The target is the PTS sugar transporter subunit IIA from Eubacteriales.

Target sequence: METIDYLSVINQNAVRTGVSAADKEEAFRYIAQILYEDGTLTSVEDFIKDLNERESLGPTGIGEGVAIPHGKSRAVRRSCIAVVKLDHPVPWETADEKPVQVLILFAVNEADKSTYFLRLMSQVARKLAQDGVCAKLAGAHTKEELLSALS

Starting binder sequence: MSDIEILEKVIKDLERYIKEEDFDSYFELMEYLKNSDGEELEKEKFEFILAVILRPDLRKNKEDYKEDTKLLIEIQLESIKSRLEKLKSQ

All structures and binding outcomes here are predictions, and none has been checked by experiment.

Trial 1 introduces F48→G + E78→D into the starting binder, and computed binding goes down. F48, in helix 3, rests against target A95, and E78, in helix 4, against target M1. Neither replacement keeps a steady contact. Both mutations shorten the side chain, and glycine may also loosen the helix, but their effects cannot be separated.

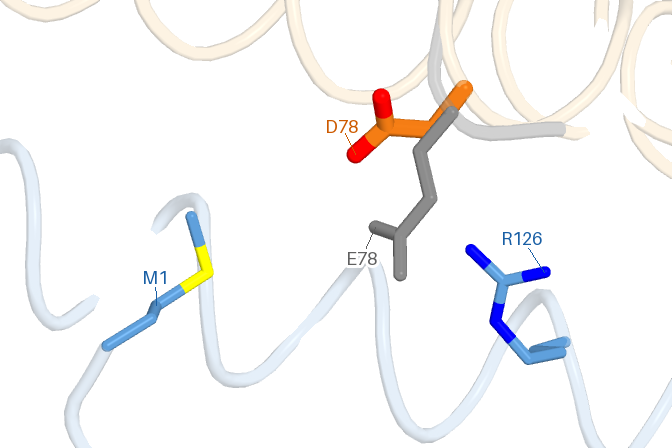
E78→D near target M1 and R126, with the old side chain in gray, the new one in orange and target residues in blue. Here and below, any dashes link polar atoms that lie close in one sampled model; the description keeps to bonds found in a majority of the models.

Trial 2 tests S82→E, which weakens the modelled interaction. The serine in helix 4 has no lasting target contact, whereas the glutamate forms a salt bridge with target R126, and binder I75 gains contact with target S122. These additions do not explain the decline, and the starting design remains the current lead.

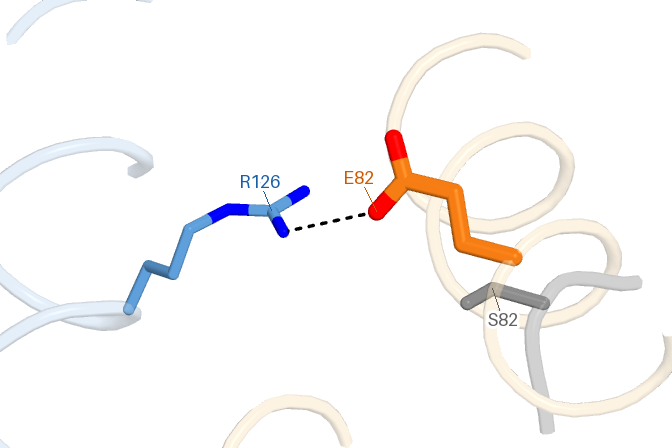
S82→E beside target R126.

In trial 3, D64→P + L71→A is expected to hurt greatly. Loop residue D64 hydrogen-bonds to target S114, while L71 in helix 4 lies against target T115, L118 and R119. The variant cannot be placed reliably on the target. Proline cannot make that side-chain hydrogen bond and alanine offers much less hydrophobic surface, so either could be responsible.

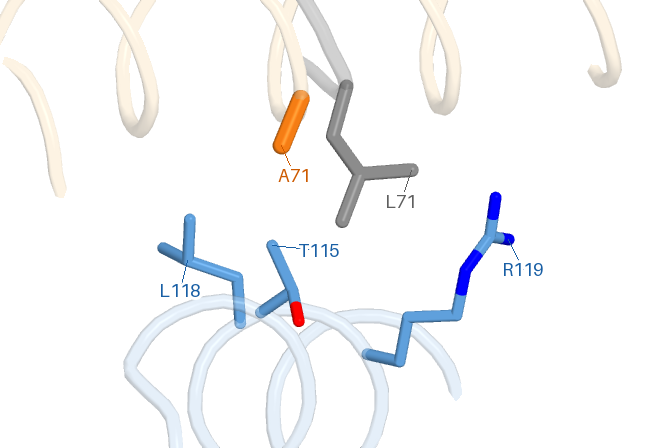
L71→A with target T115, L118 and R119.

With L50→Q + K60→H in trial 4, computed binding falls sharply. Both positions are in helix 3, where L50 only grazes target S122 and K60 only grazes target E53. No dependable binding mode emerges. The pair makes a hydrophobic site polar and largely removes a positive charge near a glutamate, though such faint contacts say little about which matters.

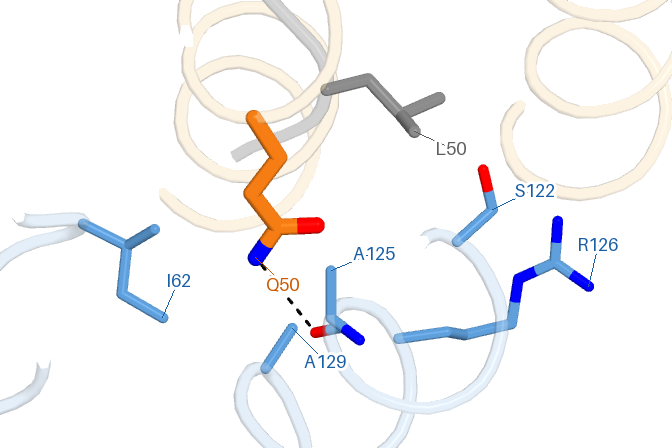
L50→Q among target I62, S122, A125, R126 and A129.

Trial 5 makes the single mutation R59→L, and the modelled interaction gets much weaker. R59, in helix 3, lies at the fringe of target L57, S114 and L118, and with leucine the binder's position becomes uncertain. The marginal contacts do not account for so large a loss. The arginine's reach or charge may support the binder's own structure here.

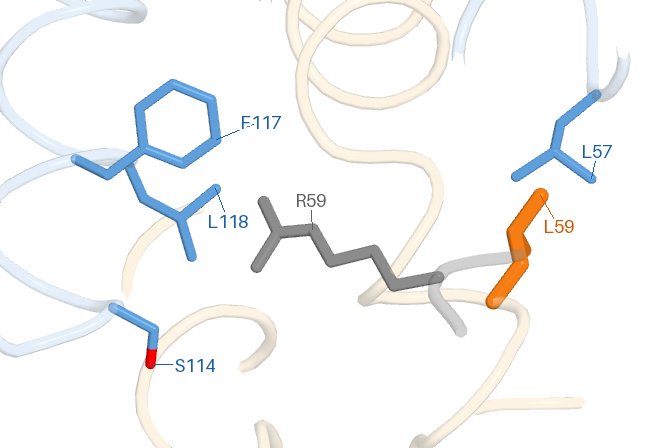
R59→L, overlaid on the earlier design's pose, near target L57, S114, F117 and L118.

Trial 6, L50→F + E67→P, lowers computed binding. The phenylalanine reaches target I62 and A125, where the leucine merely brushed target S122. However, position 67 in helix 4 loses target T115, and binder E78 loses target M1. Proline may distort that helix enough to outweigh the new hydrophobic contacts, although the phenylalanine could itself be too bulky.

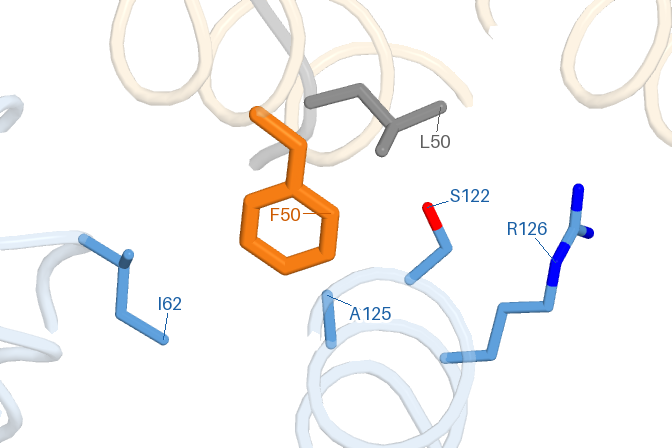
L50→F with target I62, S122, A125 and R126.

In trial 7, I75→F + E78→R makes the modelled interaction far weaker. Within helix 4, I75 sits lightly against target S122 and R126, and E78 contacts target M1. The variant has no well-defined placement. An aromatic ring might crowd the neighboring target helix, or the new positive charge might be repelled by target R126.

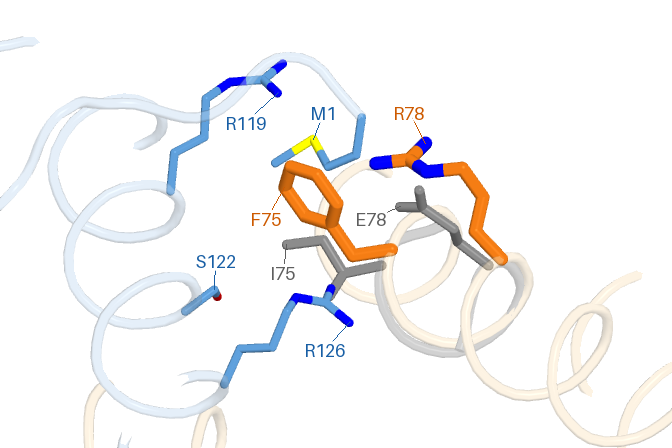
I75→F + E78→R, overlaid on the earlier design's pose, with target M1, R119, S122 and R126.

Trial 8 combines K45→Y + D68→K, and computed binding drops steeply. K45 in helix 3 forms a salt bridge with target E64, hydrogen-bonds to the backbone of target L128 and contacts target A129. D68 in helix 4 hydrogen-bonds to target S114 and lies against target L118. The complex can no longer be predicted with confidence. Tyrosine cannot form the salt bridge and lysine cannot accept the hydrogen bond, so both ends of the interface probably suffer.

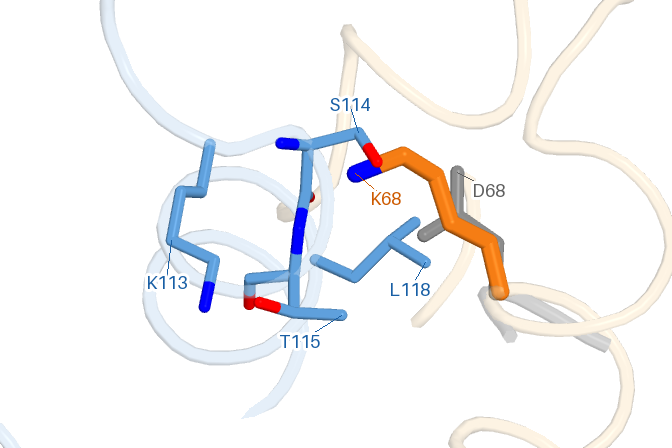
D68→K, overlaid on the earlier design's pose, near target K113, S114, T115 and L118.

Trial 9, L54→M + E67→S, is expected to hurt. L54 in helix 3 fits against target L118, M121 and S122, but methionine retains only L118. The short serine at position 67 no longer reaches target T115. Branched leucine may fill this patch better than flexible methionine, although the serine could share responsibility.

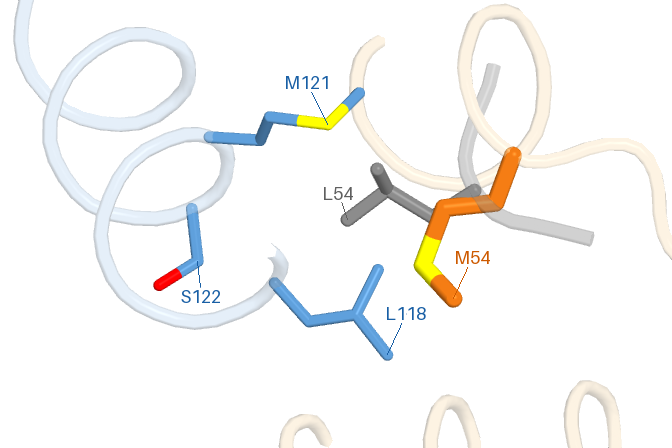
L54→M with target L118, M121 and S122.

After I53→W + E67→M in trial 10, computed binding is essentially unchanged. I53 in helix 3 contacts target T60 and I68, and its backbone hydrogen-bonds to target R54. Tryptophan instead hydrogen-bonds to the backbone of target P59 and G61 and rests against target P59 and A95, while M67 just skims target T115.

The binder shifts, and its L54 takes up contacts with target R54, I68 and H70. Meanwhile, binder I49, D68 and E78 lose contact with target I62, L118 and M1, respectively. Gains and losses appear to cancel, and the starting design is still the current lead.

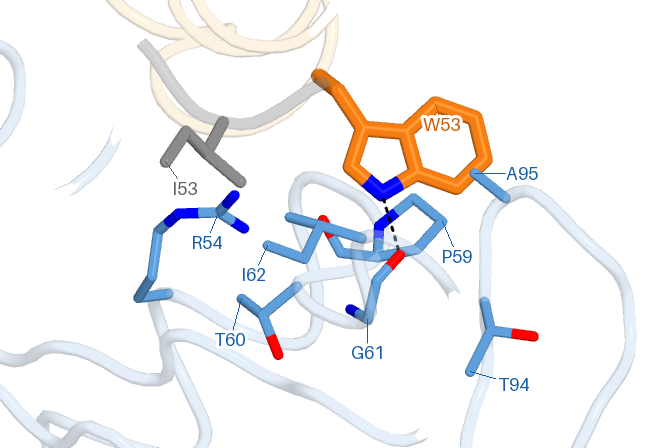
I53→W among target R54, P59, T60, G61, I62, T94 and A95.

Trial 11 introduces I6→V + D64→N, and the modelled interaction gets much stronger. Position 6, in helix 1, has no steady target contact with either side chain. In the loop, the neutral asparagine gives up the aspartate's hydrogen bond to target S114 and stays only in light contact.

The gains appear elsewhere, as binder L54 meets target F117, binder L58 meets target L118 and binder I75 meets target S122. A subtle resettling may let these hydrophobic side chains fit more closely, but neither mutation can be credited alone. Both are carried forward in what is now the current lead.

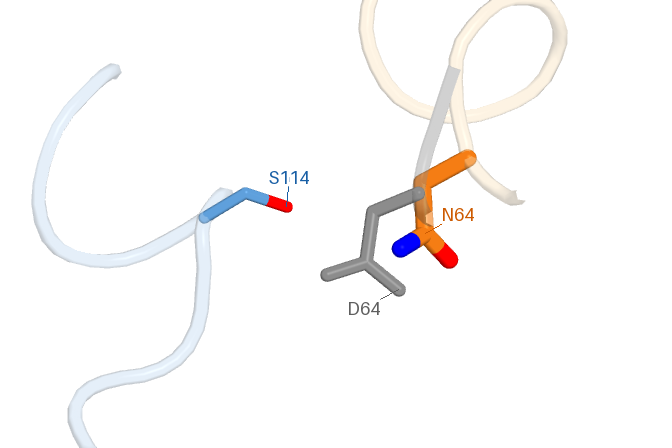
D64→N beside target S114.

Trial 12 applies L71→N to the current lead, and computed binding goes down sharply. The leucine lies against target T115, L118 and R119, and its replacement leaves the binding arrangement unresolved. Asparagine is similar in size but polar, which suggests that this site needs a hydrophobic side chain. The alanine in trial 3 is consistent with that reading.

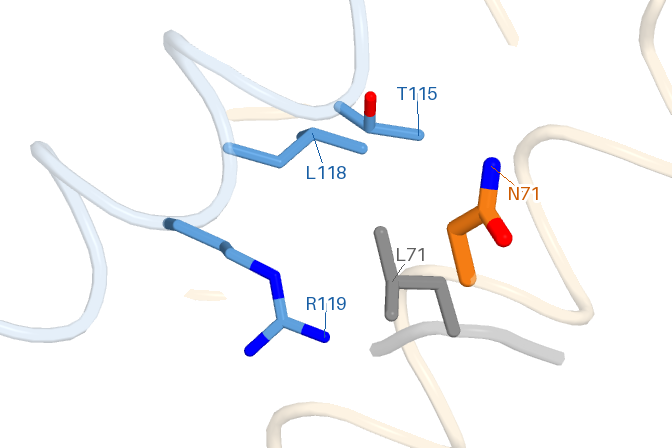
L71→N with target T115, L118 and R119.

In trial 13, L50→Q on its own is expected to hurt severely. In the current lead, L50 is seated against target M121, S122 and A125. Glutamine keeps only A125, and binder L58 also loses target L118. A polar amide probably suits this largely nonpolar surface poorly, which may explain part of the loss in trial 4 too.

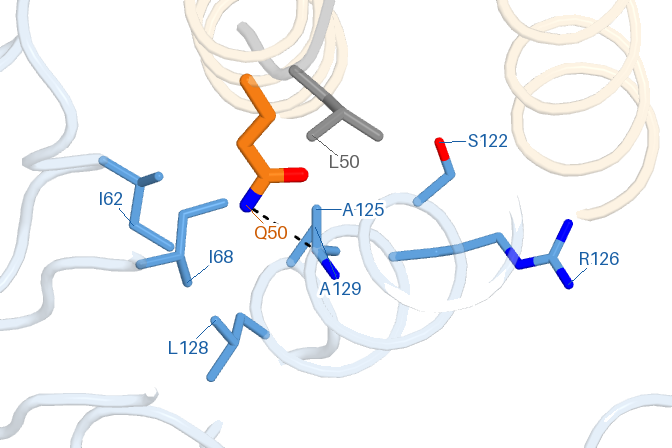
L50→Q among target I62, I68, S122, A125, R126, L128 and A129.

Trial 14 tests N64→E + S79→D, which greatly weakens the modelled interaction. Position 64 loses its light contact with target S114, while position 79 in helix 4 goes from grazing target R126 to forming a salt bridge with it. The binder moves, and its F46 trades target I62, L128 and A129 for target S122 and A125, while its K45 gains target A129. Displacing F46 from its hydrophobic site may cost more than the salt bridge supplies, though either mutation could cause the movement.

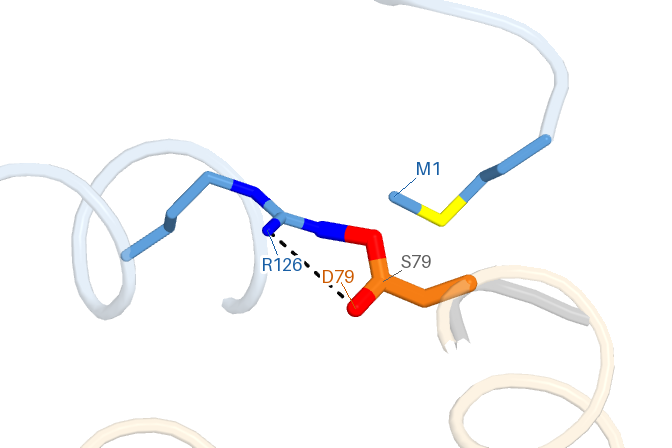
S79→D near target M1 and R126, with the earlier binder overlaid on the new pose.

Trial 15 applies S82→E to the current lead, and computed binding goes up. Neither side chain makes a steady target contact, so the salt bridge of trial 2 is absent. Elsewhere, binder K43 forms a salt bridge with target D131 and binder D57 settles against target R54, while binder L71 loses target L118 and binder I75 loses target S122. The benefit seems indirect and, given trial 2, dependent on the rest of the sequence. The mutation joins the current lead.

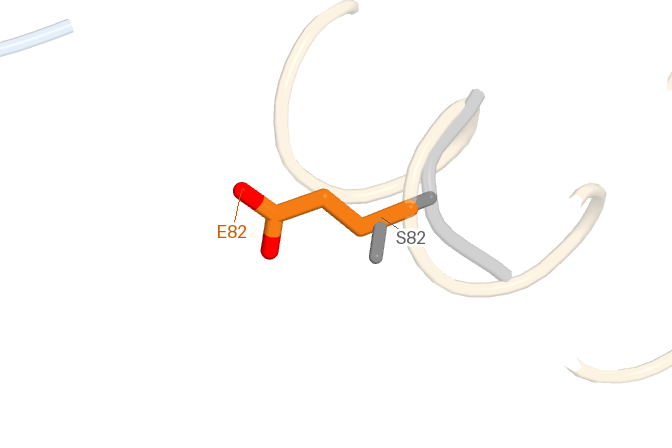
S82→E, with no target residue close enough to be drawn.

With D57→N + E78→P in trial 16, the modelled interaction becomes far weaker. D57 in helix 3 forms a salt bridge with target R54 and a hydrogen bond with target H70, and E78 contacts target M1. The variant finds no reliable position on the target. Asparagine removes the charge that the salt bridge needs and proline may disrupt helix 4, so either could explain the result.

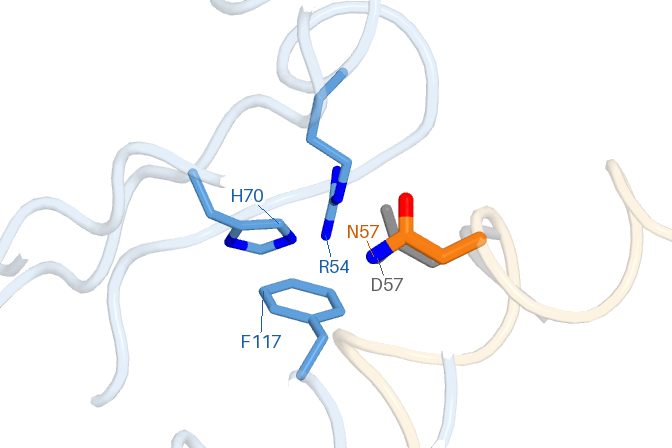
D57→N with target R54, H70 and F117.

The best design comes from trial 15 and carries I6→V + D64→N + S82→E. Its interface is confidently modelled, and its predicted binding is much stronger than that of the starting design.

Final binder sequence: MSDIEVLEKVIKDLERYIKEEDFDSYFELMEYLKNSDGEELEKEKFEFILAVILRPDLRKNKENYKEDTKLLIEIQLESIKERLEKLKSQ

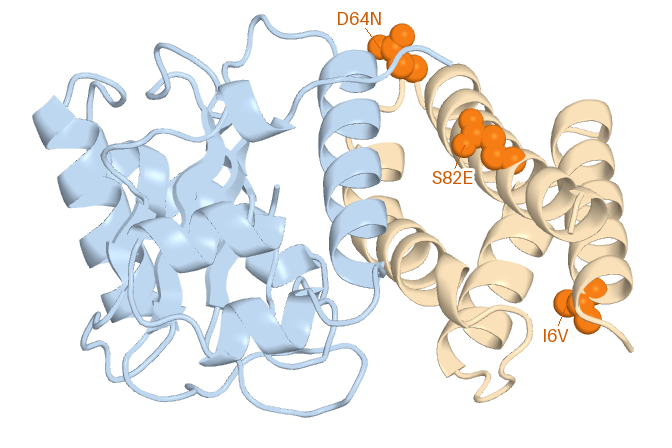
The whole final complex, with the target in pale blue, the binder in pale orange and side chains that differ from the start as orange spheres.

For this target, the predictions favor a hydrophobic face on binder helix 3, supported by helix 4. Binder F46 fills a site lined by target I62, A125, L128 and A129, and binder I49 and I53 cover the area around target I62. Binder L50, L54 and L58 follow the target helix from L118 to A125, with binder L71 and I75 against target T115 and R119. The clearest evidence is for hydrophobic side chains at binder positions 50 and 71, and for keeping R59 despite its sparse contacts.

Around this core, the favored design uses complementary charges. Binder K43, E47, D57 and K60 pair with target D131, R126, R54 and E53, respectively, and binder D68 hydrogen-bonds to target S114. Asparagine at binder position 64 is favored together with V6, and E82 is expected to help only in that background.

The predictions argue against polar replacements for the interface leucines and, less firmly because those mutations come in pairs, against prolines in helix 4 or the preceding loop and against altering the charge of binder D57 or D68. Added salt bridges from helix 4 to target R126 accompany weaker computed binding, so preserving the hydrophobic fit appears to matter more than adding a charge pair.